# Mutational analysis of a minibinder against a head decoration protein

The target was a head decoration protein: MSNFIGANVTNVTKKNQSDVVIKKVISTVANVTLPEGEEVLEPGQVLVTMNGGATFDVAAVDAEANGILCEALTATGDAEVLLIGVVREKYLTGLDVSHKEHLFANKIILK

The starting design was a 63-residue minibinder: SSILDIIKRNEDFFRDLPPKRLNIILNQIRKAQAQAGGKGKKKKRPPFRIYADNLRLEDLYDV

In silico complex, binder last:
């Protein structure tokens, strides 16, 4: 009989960056927007900046994805974003097929 | 090693990046340098990191 279910559920829903990122080459601390209605972005969230890295947003379908969130985000603010490296595709969040060519071109390699 | 020293040793790596990618990286370096010189704004974590002294694009595909 299991008497400790709540804590296990909470722990299972959290990824850490070692599950997602195989190799970091370059990362930055940059402002990332938490979309309205979201409580958290998890490590592995596919991101895009269209202003040279001043802010990153969740990448919509067809966006020129160019960053991967490396830590959980619970409010709009600074977070570690992978710029160049290797990540596990199956642990990415919000990955669309349209993003893959952009990530590869930006030297974020999916394994 | 300083960020500038790593860039100088690895010019080929940075030259071979797509121009938009290089621009994002350069912007982040400029931001990090500005923060290092700013009074009263100390950071506990590095705002920009390069995780190796020798950078080769082909090494991305070896993992």
């Amino acid at each position: 009989m299991s008497n400790f279910i709540g804590a296990n559920v909470t722990n299972v829903t959290k990824k850490n960056q070692s599950d997602v990122v195989i190799k970091k080459v370059i990362s930055t601390v940059a402002n990332v927007t938490l979309p309205e209605g979201e409580e958290v972005l998890e490590p592995g969230q596919v991101l895009v900046t269209m202003n040279g890295g001043a802010t990153f947003d969740v990448a919509a379908v067809d966006a020129e994805a160019n960053g991967i969130l490396c830590e959980a985000l619970t409010a709009t603010g600074d977070a570690e974003v992978l710029l160049i490296g290797v990540v596990r595709e199956k642990y990415l969040t919000g990955l669309d097929v349209s993003h893959k060519e952009h990530l590869f071109a930006n030297k974020i390699i999916l394994k | 090693s300083s960020i500038l020293d790593i860039i100088k040793r690895n010019e080929d790596f940075f030259r071979d990046l797509p121009p938009k990618r290089l621009n994002i990286i350069l912007n982040q370096i400029r931001k990090a340098q500005a923060q290092a010189g700013g009074k009263g704004k100390k950071k506990k974590r590095p705002p920009f990191r390069i995780y190796a002294d020798n950078l080769r694009l082909e090494d991305l595909y070896d993992v």

The site centred on a target strand, V25 to V29, which paired with the binder's backbone, and on a hydrophobic surface including target I26, L83, I84, V86 and I109. All structures and binding effects here were computed estimates, not measurements. Each step was compared with the reference, the best design up to that point. Residues belong to the binder unless identified as the target's.

## Step 1: R21E

R21, in helix 3, hydrogen-bonded to the backbone of target N66 and lay against target L83 and N106. Relative to the reference, R21E was predicted to bind far worse. No reliable pose emerged, perhaps because glutamate cannot donate that bond and repels backbone carbonyls.

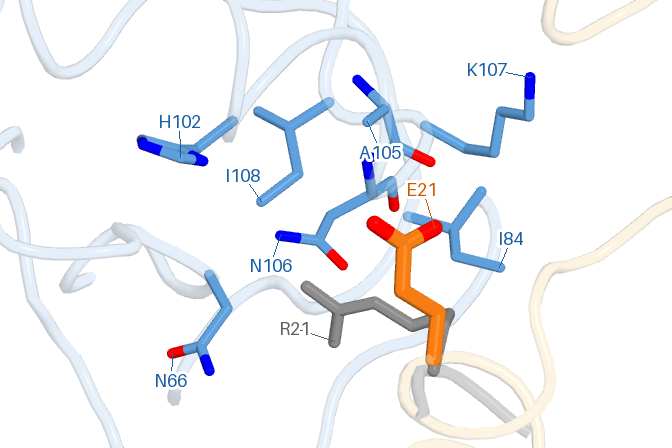
R21E overlaid on the earlier pose near target N66 and N106, with the old side chain gray, the new orange and target residues blue. Only one of the repeated predictions is pictured each time, with dashes for its possible hydrogen bonds; the description keeps to bonds found in a majority of the models.

## Step 2: K20N and P47W

K20, in helix 3, formed a salt bridge with target E64, while the loop backbone at P47 bonded to target T28 and V29. The prediction was impaired binding. W47 added packing against target V29 and E80, but the bridge and K31's bond to target V29 disappeared, possibly outweighing that gain.

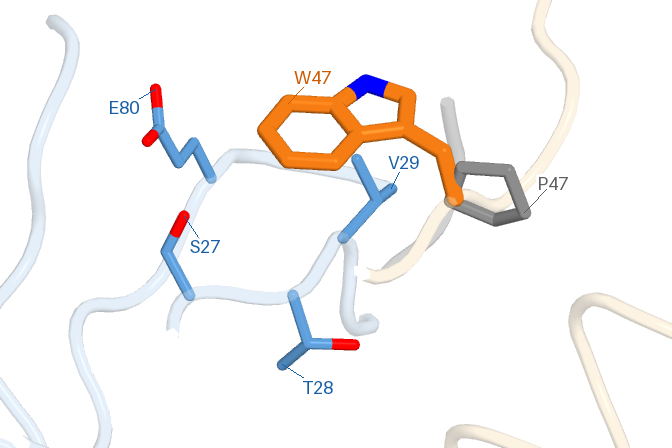
P47W beside target V29 and E80.

## Step 3: N54D

Loop residue N54 had no stable contact with the target. With N54D, affinity was expected to increase, and this variant became the reference. D54 made no stable contact either, leaving the gain unexplained.

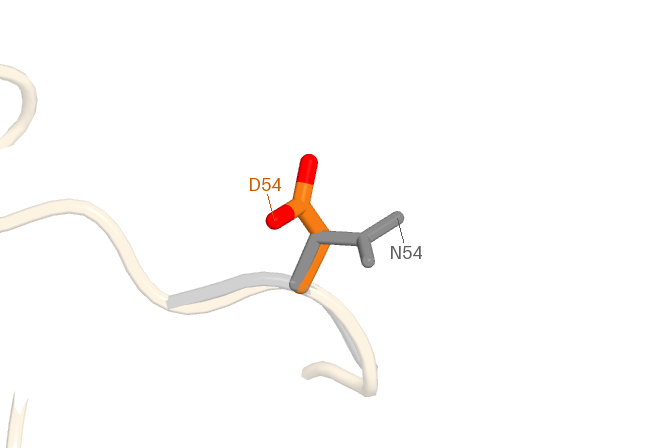
N54D, with no target residue near enough to draw.

## Step 4: F14E and V63L

F14, in helix 2, rested on target I26, and the terminal V63 on target I22, K23 and V86. Computed binding was much weaker, with no dependable pose. Placing a charge against the hydrophobic target I26 was a plausible cause.

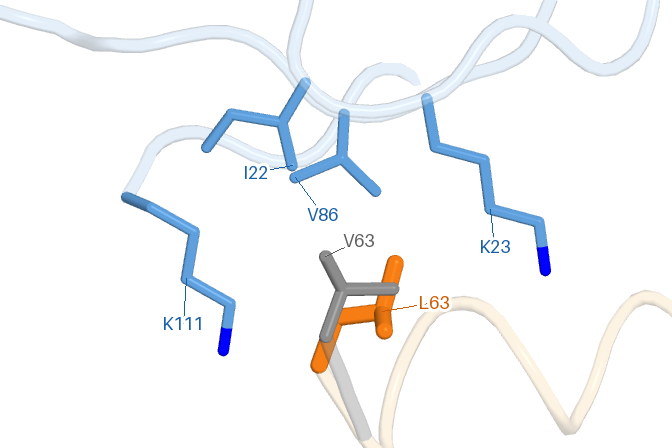
V63L among target I22, K23 and V86.

## Step 5: L60I and Y61L

In helix 4, L60 covered target I84, G85, V86 and I109, the last shared with Y61. The variant's modelled association was weaker than the reference's. L61 retained the tyrosine's contacts, whereas I60 exchanged target I84 and G85 for V25, suggesting that a β-branched side chain fitted less well.

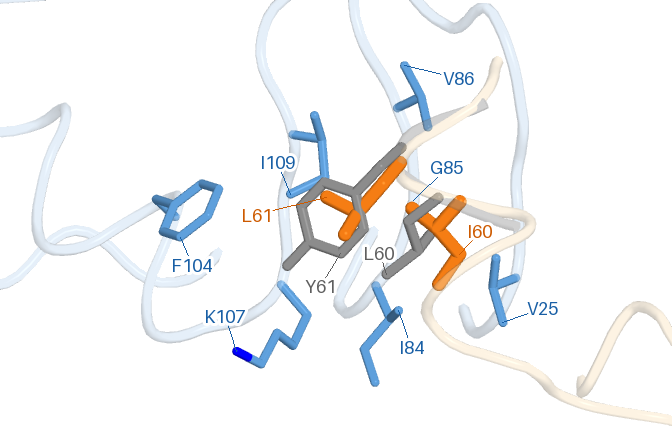
L60I and Y61L near target I84, V86 and I109.

## Step 6: L17F and K31R

Loop residue L17 touched target I84, and K31, in helix 3, bonded to the backbone of target V29. Predicted binding was severely impaired. Both contacts survived and F17 reached target K107, but I24, F48 and Y51 each lost some packing, perhaps displaced by the added bulk.

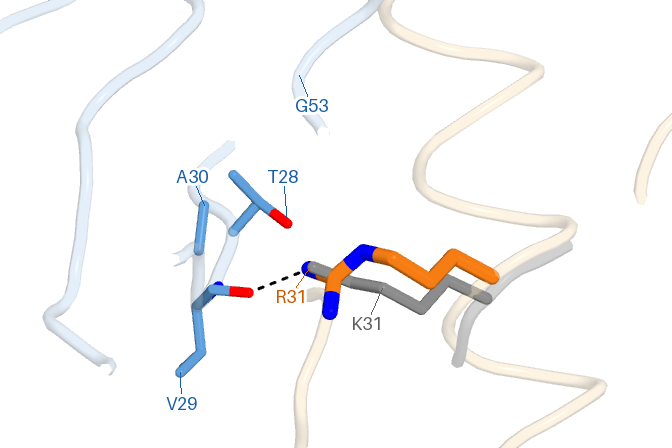
K31R beside target V29 and A30.

## Step 7: F13L and R45S

F13, in helix 2, contacted target I84, while loop residue R45 lay on target V29 and paired with target E71. The variant was expected to bind far worse than the reference. L13 shifted to target I26, which F14 no longer touched, and S45 disengaged. Lost aromatic packing and charge pairing may both have mattered.

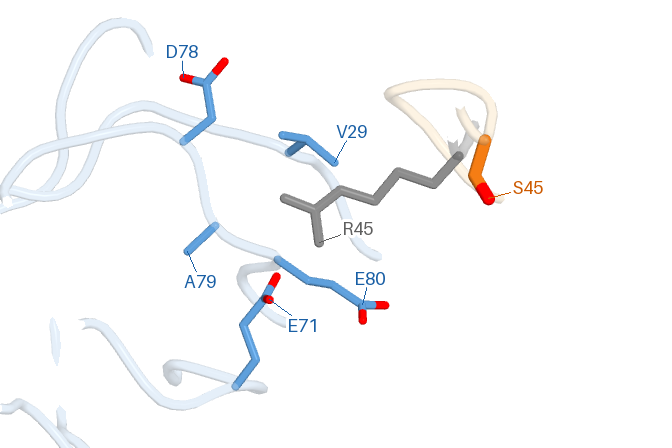
R45S near target V29 and E71.

## Step 8: Q28Y and R49N

Q28, in helix 3, hydrogen-bonded to target T28 and G53, and strand residue R49 paired backbones with target S27. Modelling indicated greatly impaired binding. Y28 reached target A30 and F56, and N49 added a bond to target S27. However, the bond to target T28 vanished along with some I24, K31 and Y51 contacts, so the rigid ring may have fitted poorly.

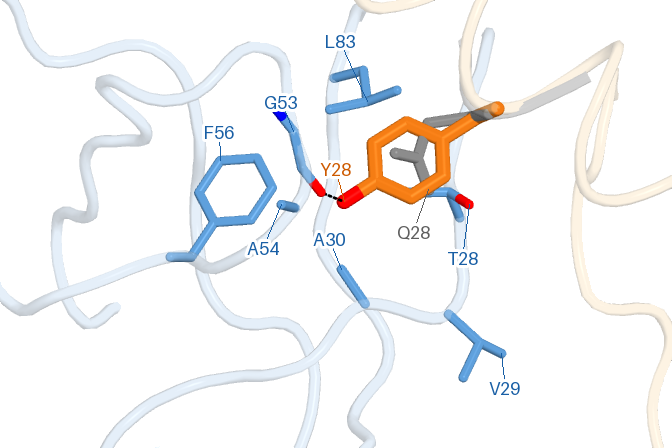
Q28Y among target T28, A30, G53 and F56.

## Step 9: R49K and D59I

R49 bonded to target S27, whereas D59, in helix 4, only grazed target K23. Affinity was expected to fall sharply. Neither new residue held a stable contact, and the binder shifted, breaking K20's bridge to target E64. Disrupted strand pairing possibly contributed.

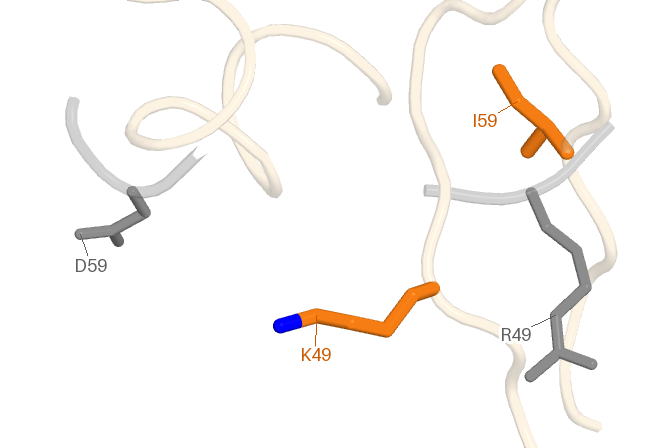
R49K and D59I, with the old binder overlaid on the new pose and no target residue in range.

## Step 10: R45L and R49L

These arginines engaged target V29 and E71, and target S27, respectively. Much weaker binding was computed. L49 preserved its backbone bond, but L45 lost both partners, and P47, F48 and I50 also shed contacts. R45's salt bridge may have helped anchor this whole segment.

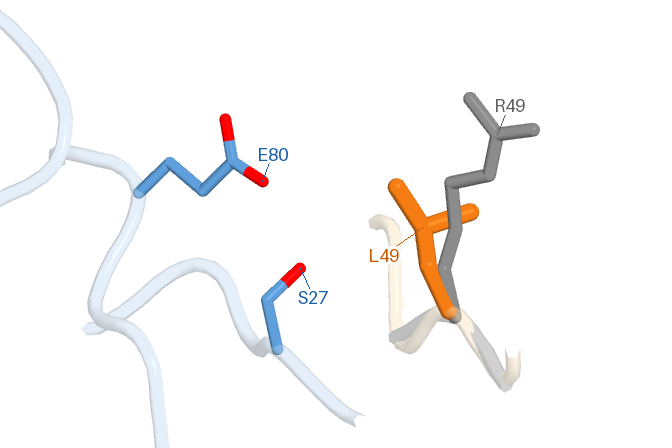
R49L near target S27 and E80.

## Step 11: Q28E and Y51V

Q28 linked target T28 and G53, while loop residue Y51 lay along target K24 to S27 and hydrogen-bonded to target S27 and E80. The predicted association was far weaker than the reference's. E28 lost target G53, presumably for lack of a donor, and the small V51 retained only target V25.

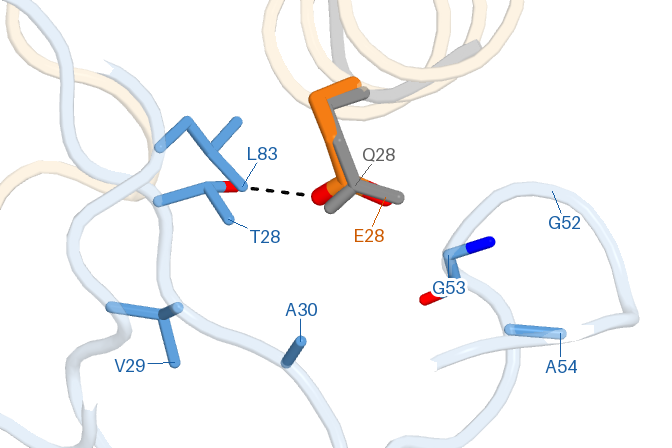
Q28E near target T28 and G53.

## Step 12: P47R and I50M

P47 bonded to target T28 and V29, and strand residue I50 touched target I26. Binding was impaired in the model. M50 kept its contact and R47 gained a salt bridge to target D78, but K31 lost target V29 and F48 lost target T28. As in step 2, proline's rigidity may have been missed.

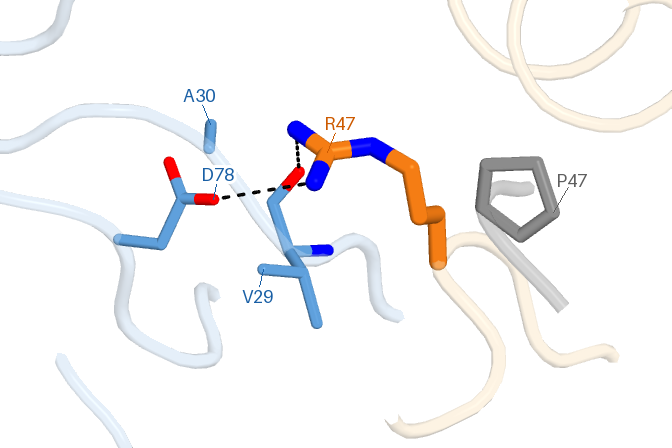
P47R beside target V29 and D78.

## Step 13: V63L

V63 nestled against target I22, K23 and V86. Alone, V63L was predicted to bind worse than the reference. Leucine lost target I22, suggesting a shape mismatch. The penalty was milder than in step 4, implicating F14E in that larger decline.

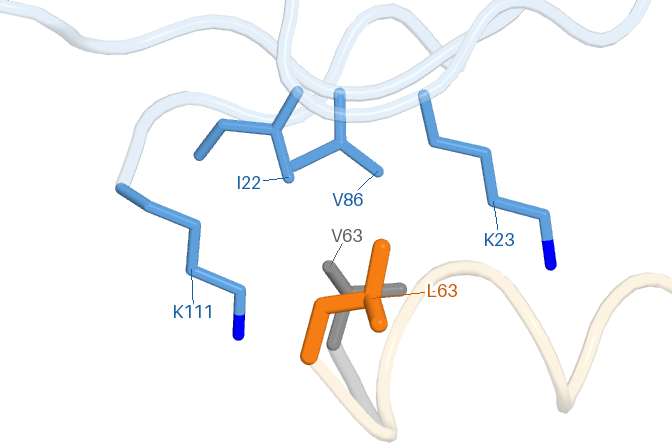
V63L near target I22, V86 and K111.

## Step 14: I24Q and I50M

I24, in helix 3, sat against target T49, G52 and L83, and I50 against target I26. The prediction was severely impaired binding. M50 again held its contact, but Q24 merely skimmed the surface and N27 lost its bond to target G52. This patch seemed to need a nonpolar partner.

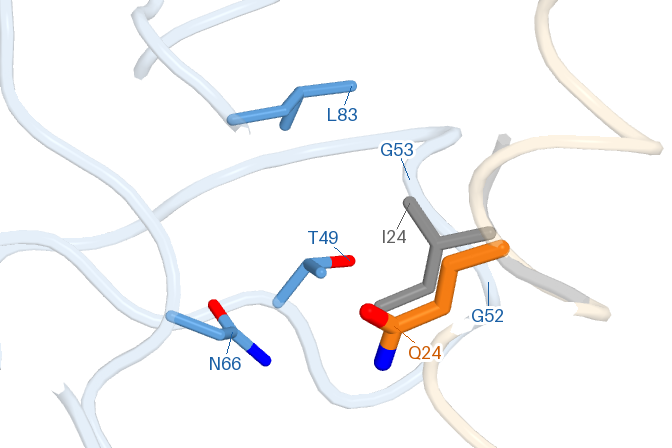
I24Q among target T49, G52 and L83.

## Step 15: L55F and Y61H

Loop residue L55 brushed target V25, and Y61 leaned on target I109. A large drop in affinity was predicted. F55 settled onto target V25, but H61 lost target I109 and F48 lost target T28. The smaller, more polar histidine probably covered hydrophobic surface poorly.

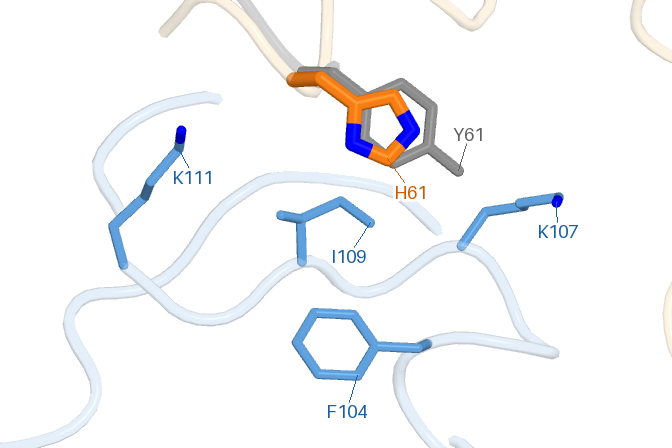
Y61H near target I109 and K111.

## Step 16: R21Q and Q28R

In the reference, R21 bonded to the backbones of target N66, L83 and N106, and Q28 to target T28 and G53. Computed binding was tighter, and both mutations were carried forward. Q21 still bonded to target N66 and L83. R28 kept the glutamine's contacts, adding packing on target A30 and a bond to the backbone of target V29. Its reach and extra donors plausibly helped, although neither mutation was tested alone.

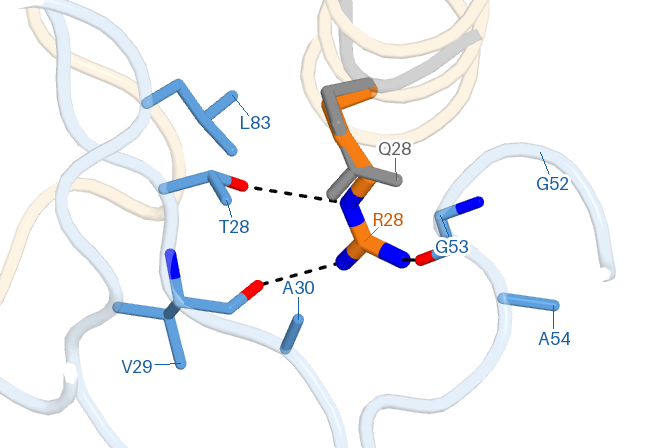
Q28R among target T28, V29, A30 and G53.

## Step 17: R28A

R28 hydrogen-bonded to target T28, V29 and G53. With R28A, the modelled association was weaker than in the new reference. Alanine kept only packing against target T28, supporting a role for the arginine's bonds.

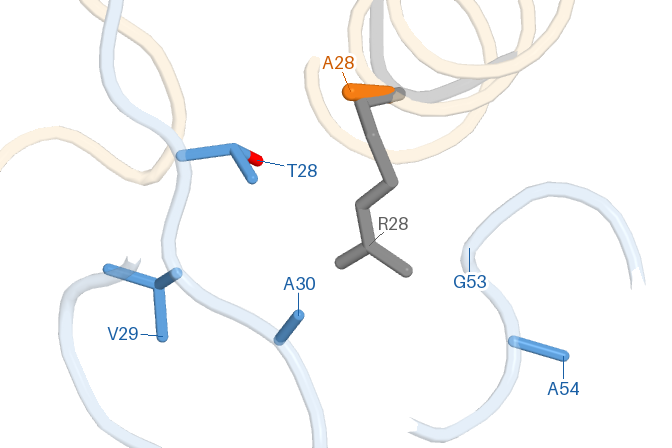
R28A near target T28, V29 and G53.

## Step 18: F48M

Strand residue F48 covered target I26 and T28. Predicted binding was impaired. M48 touched the same residues, but Y51 lost its packing against target S27. The flat ring may have braced the strand better than flexible methionine did.

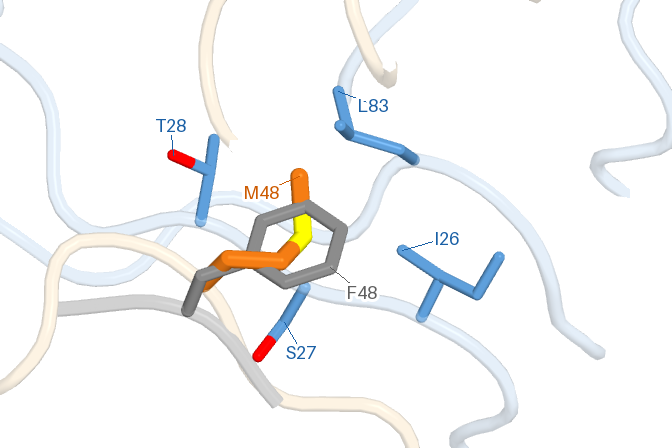
F48M beside target I26 and T28.

## The final design

The best design combined R21Q, Q28R and N54D and was predicted to bind far better than the starting design.

Its sequence was: SSILDIIKRNEDFFRDLPPKQLNIILNRIRKAQAQAGGKGKKKKRPPFRIYADDLRLEDLYDV

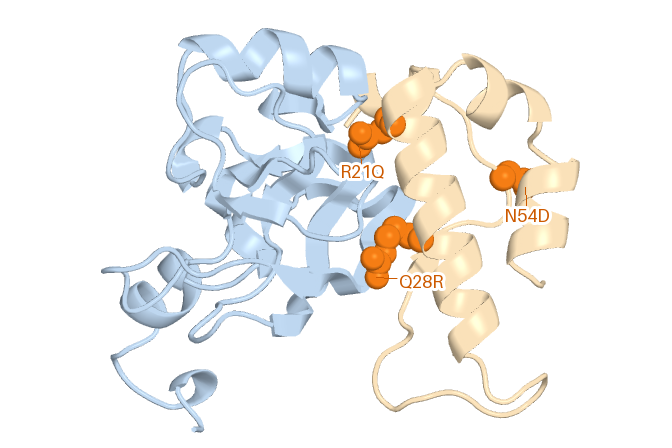
The final complex, with the target pale blue, the binder pale orange and the mutated side chains as orange spheres.

The predictions favored a binder that paired its backbone with the target strand, supported by proline at 47 and aromatic rings at 48 and 51. Around the strand, they favored well-fitted hydrophobic side chains: F14 on target I26, L17 and L60 on target I84, I24 on target L83, Y61 on target I109 and V63 on target I22. The preferred polar contacts were hydrogen-bond donors at 21 and 28, and positive charges at 20 and 45 facing target E64 and E71. Aspartate was preferred at 54 for no evident structural reason.

Many of these preferences rested on paired mutations and so remained tentative. Within that limit, the predictions argued against acidic residues at 21 or 28, polar residues on the hydrophobic patches, and larger side chains that gained a local contact at the cost of existing ones.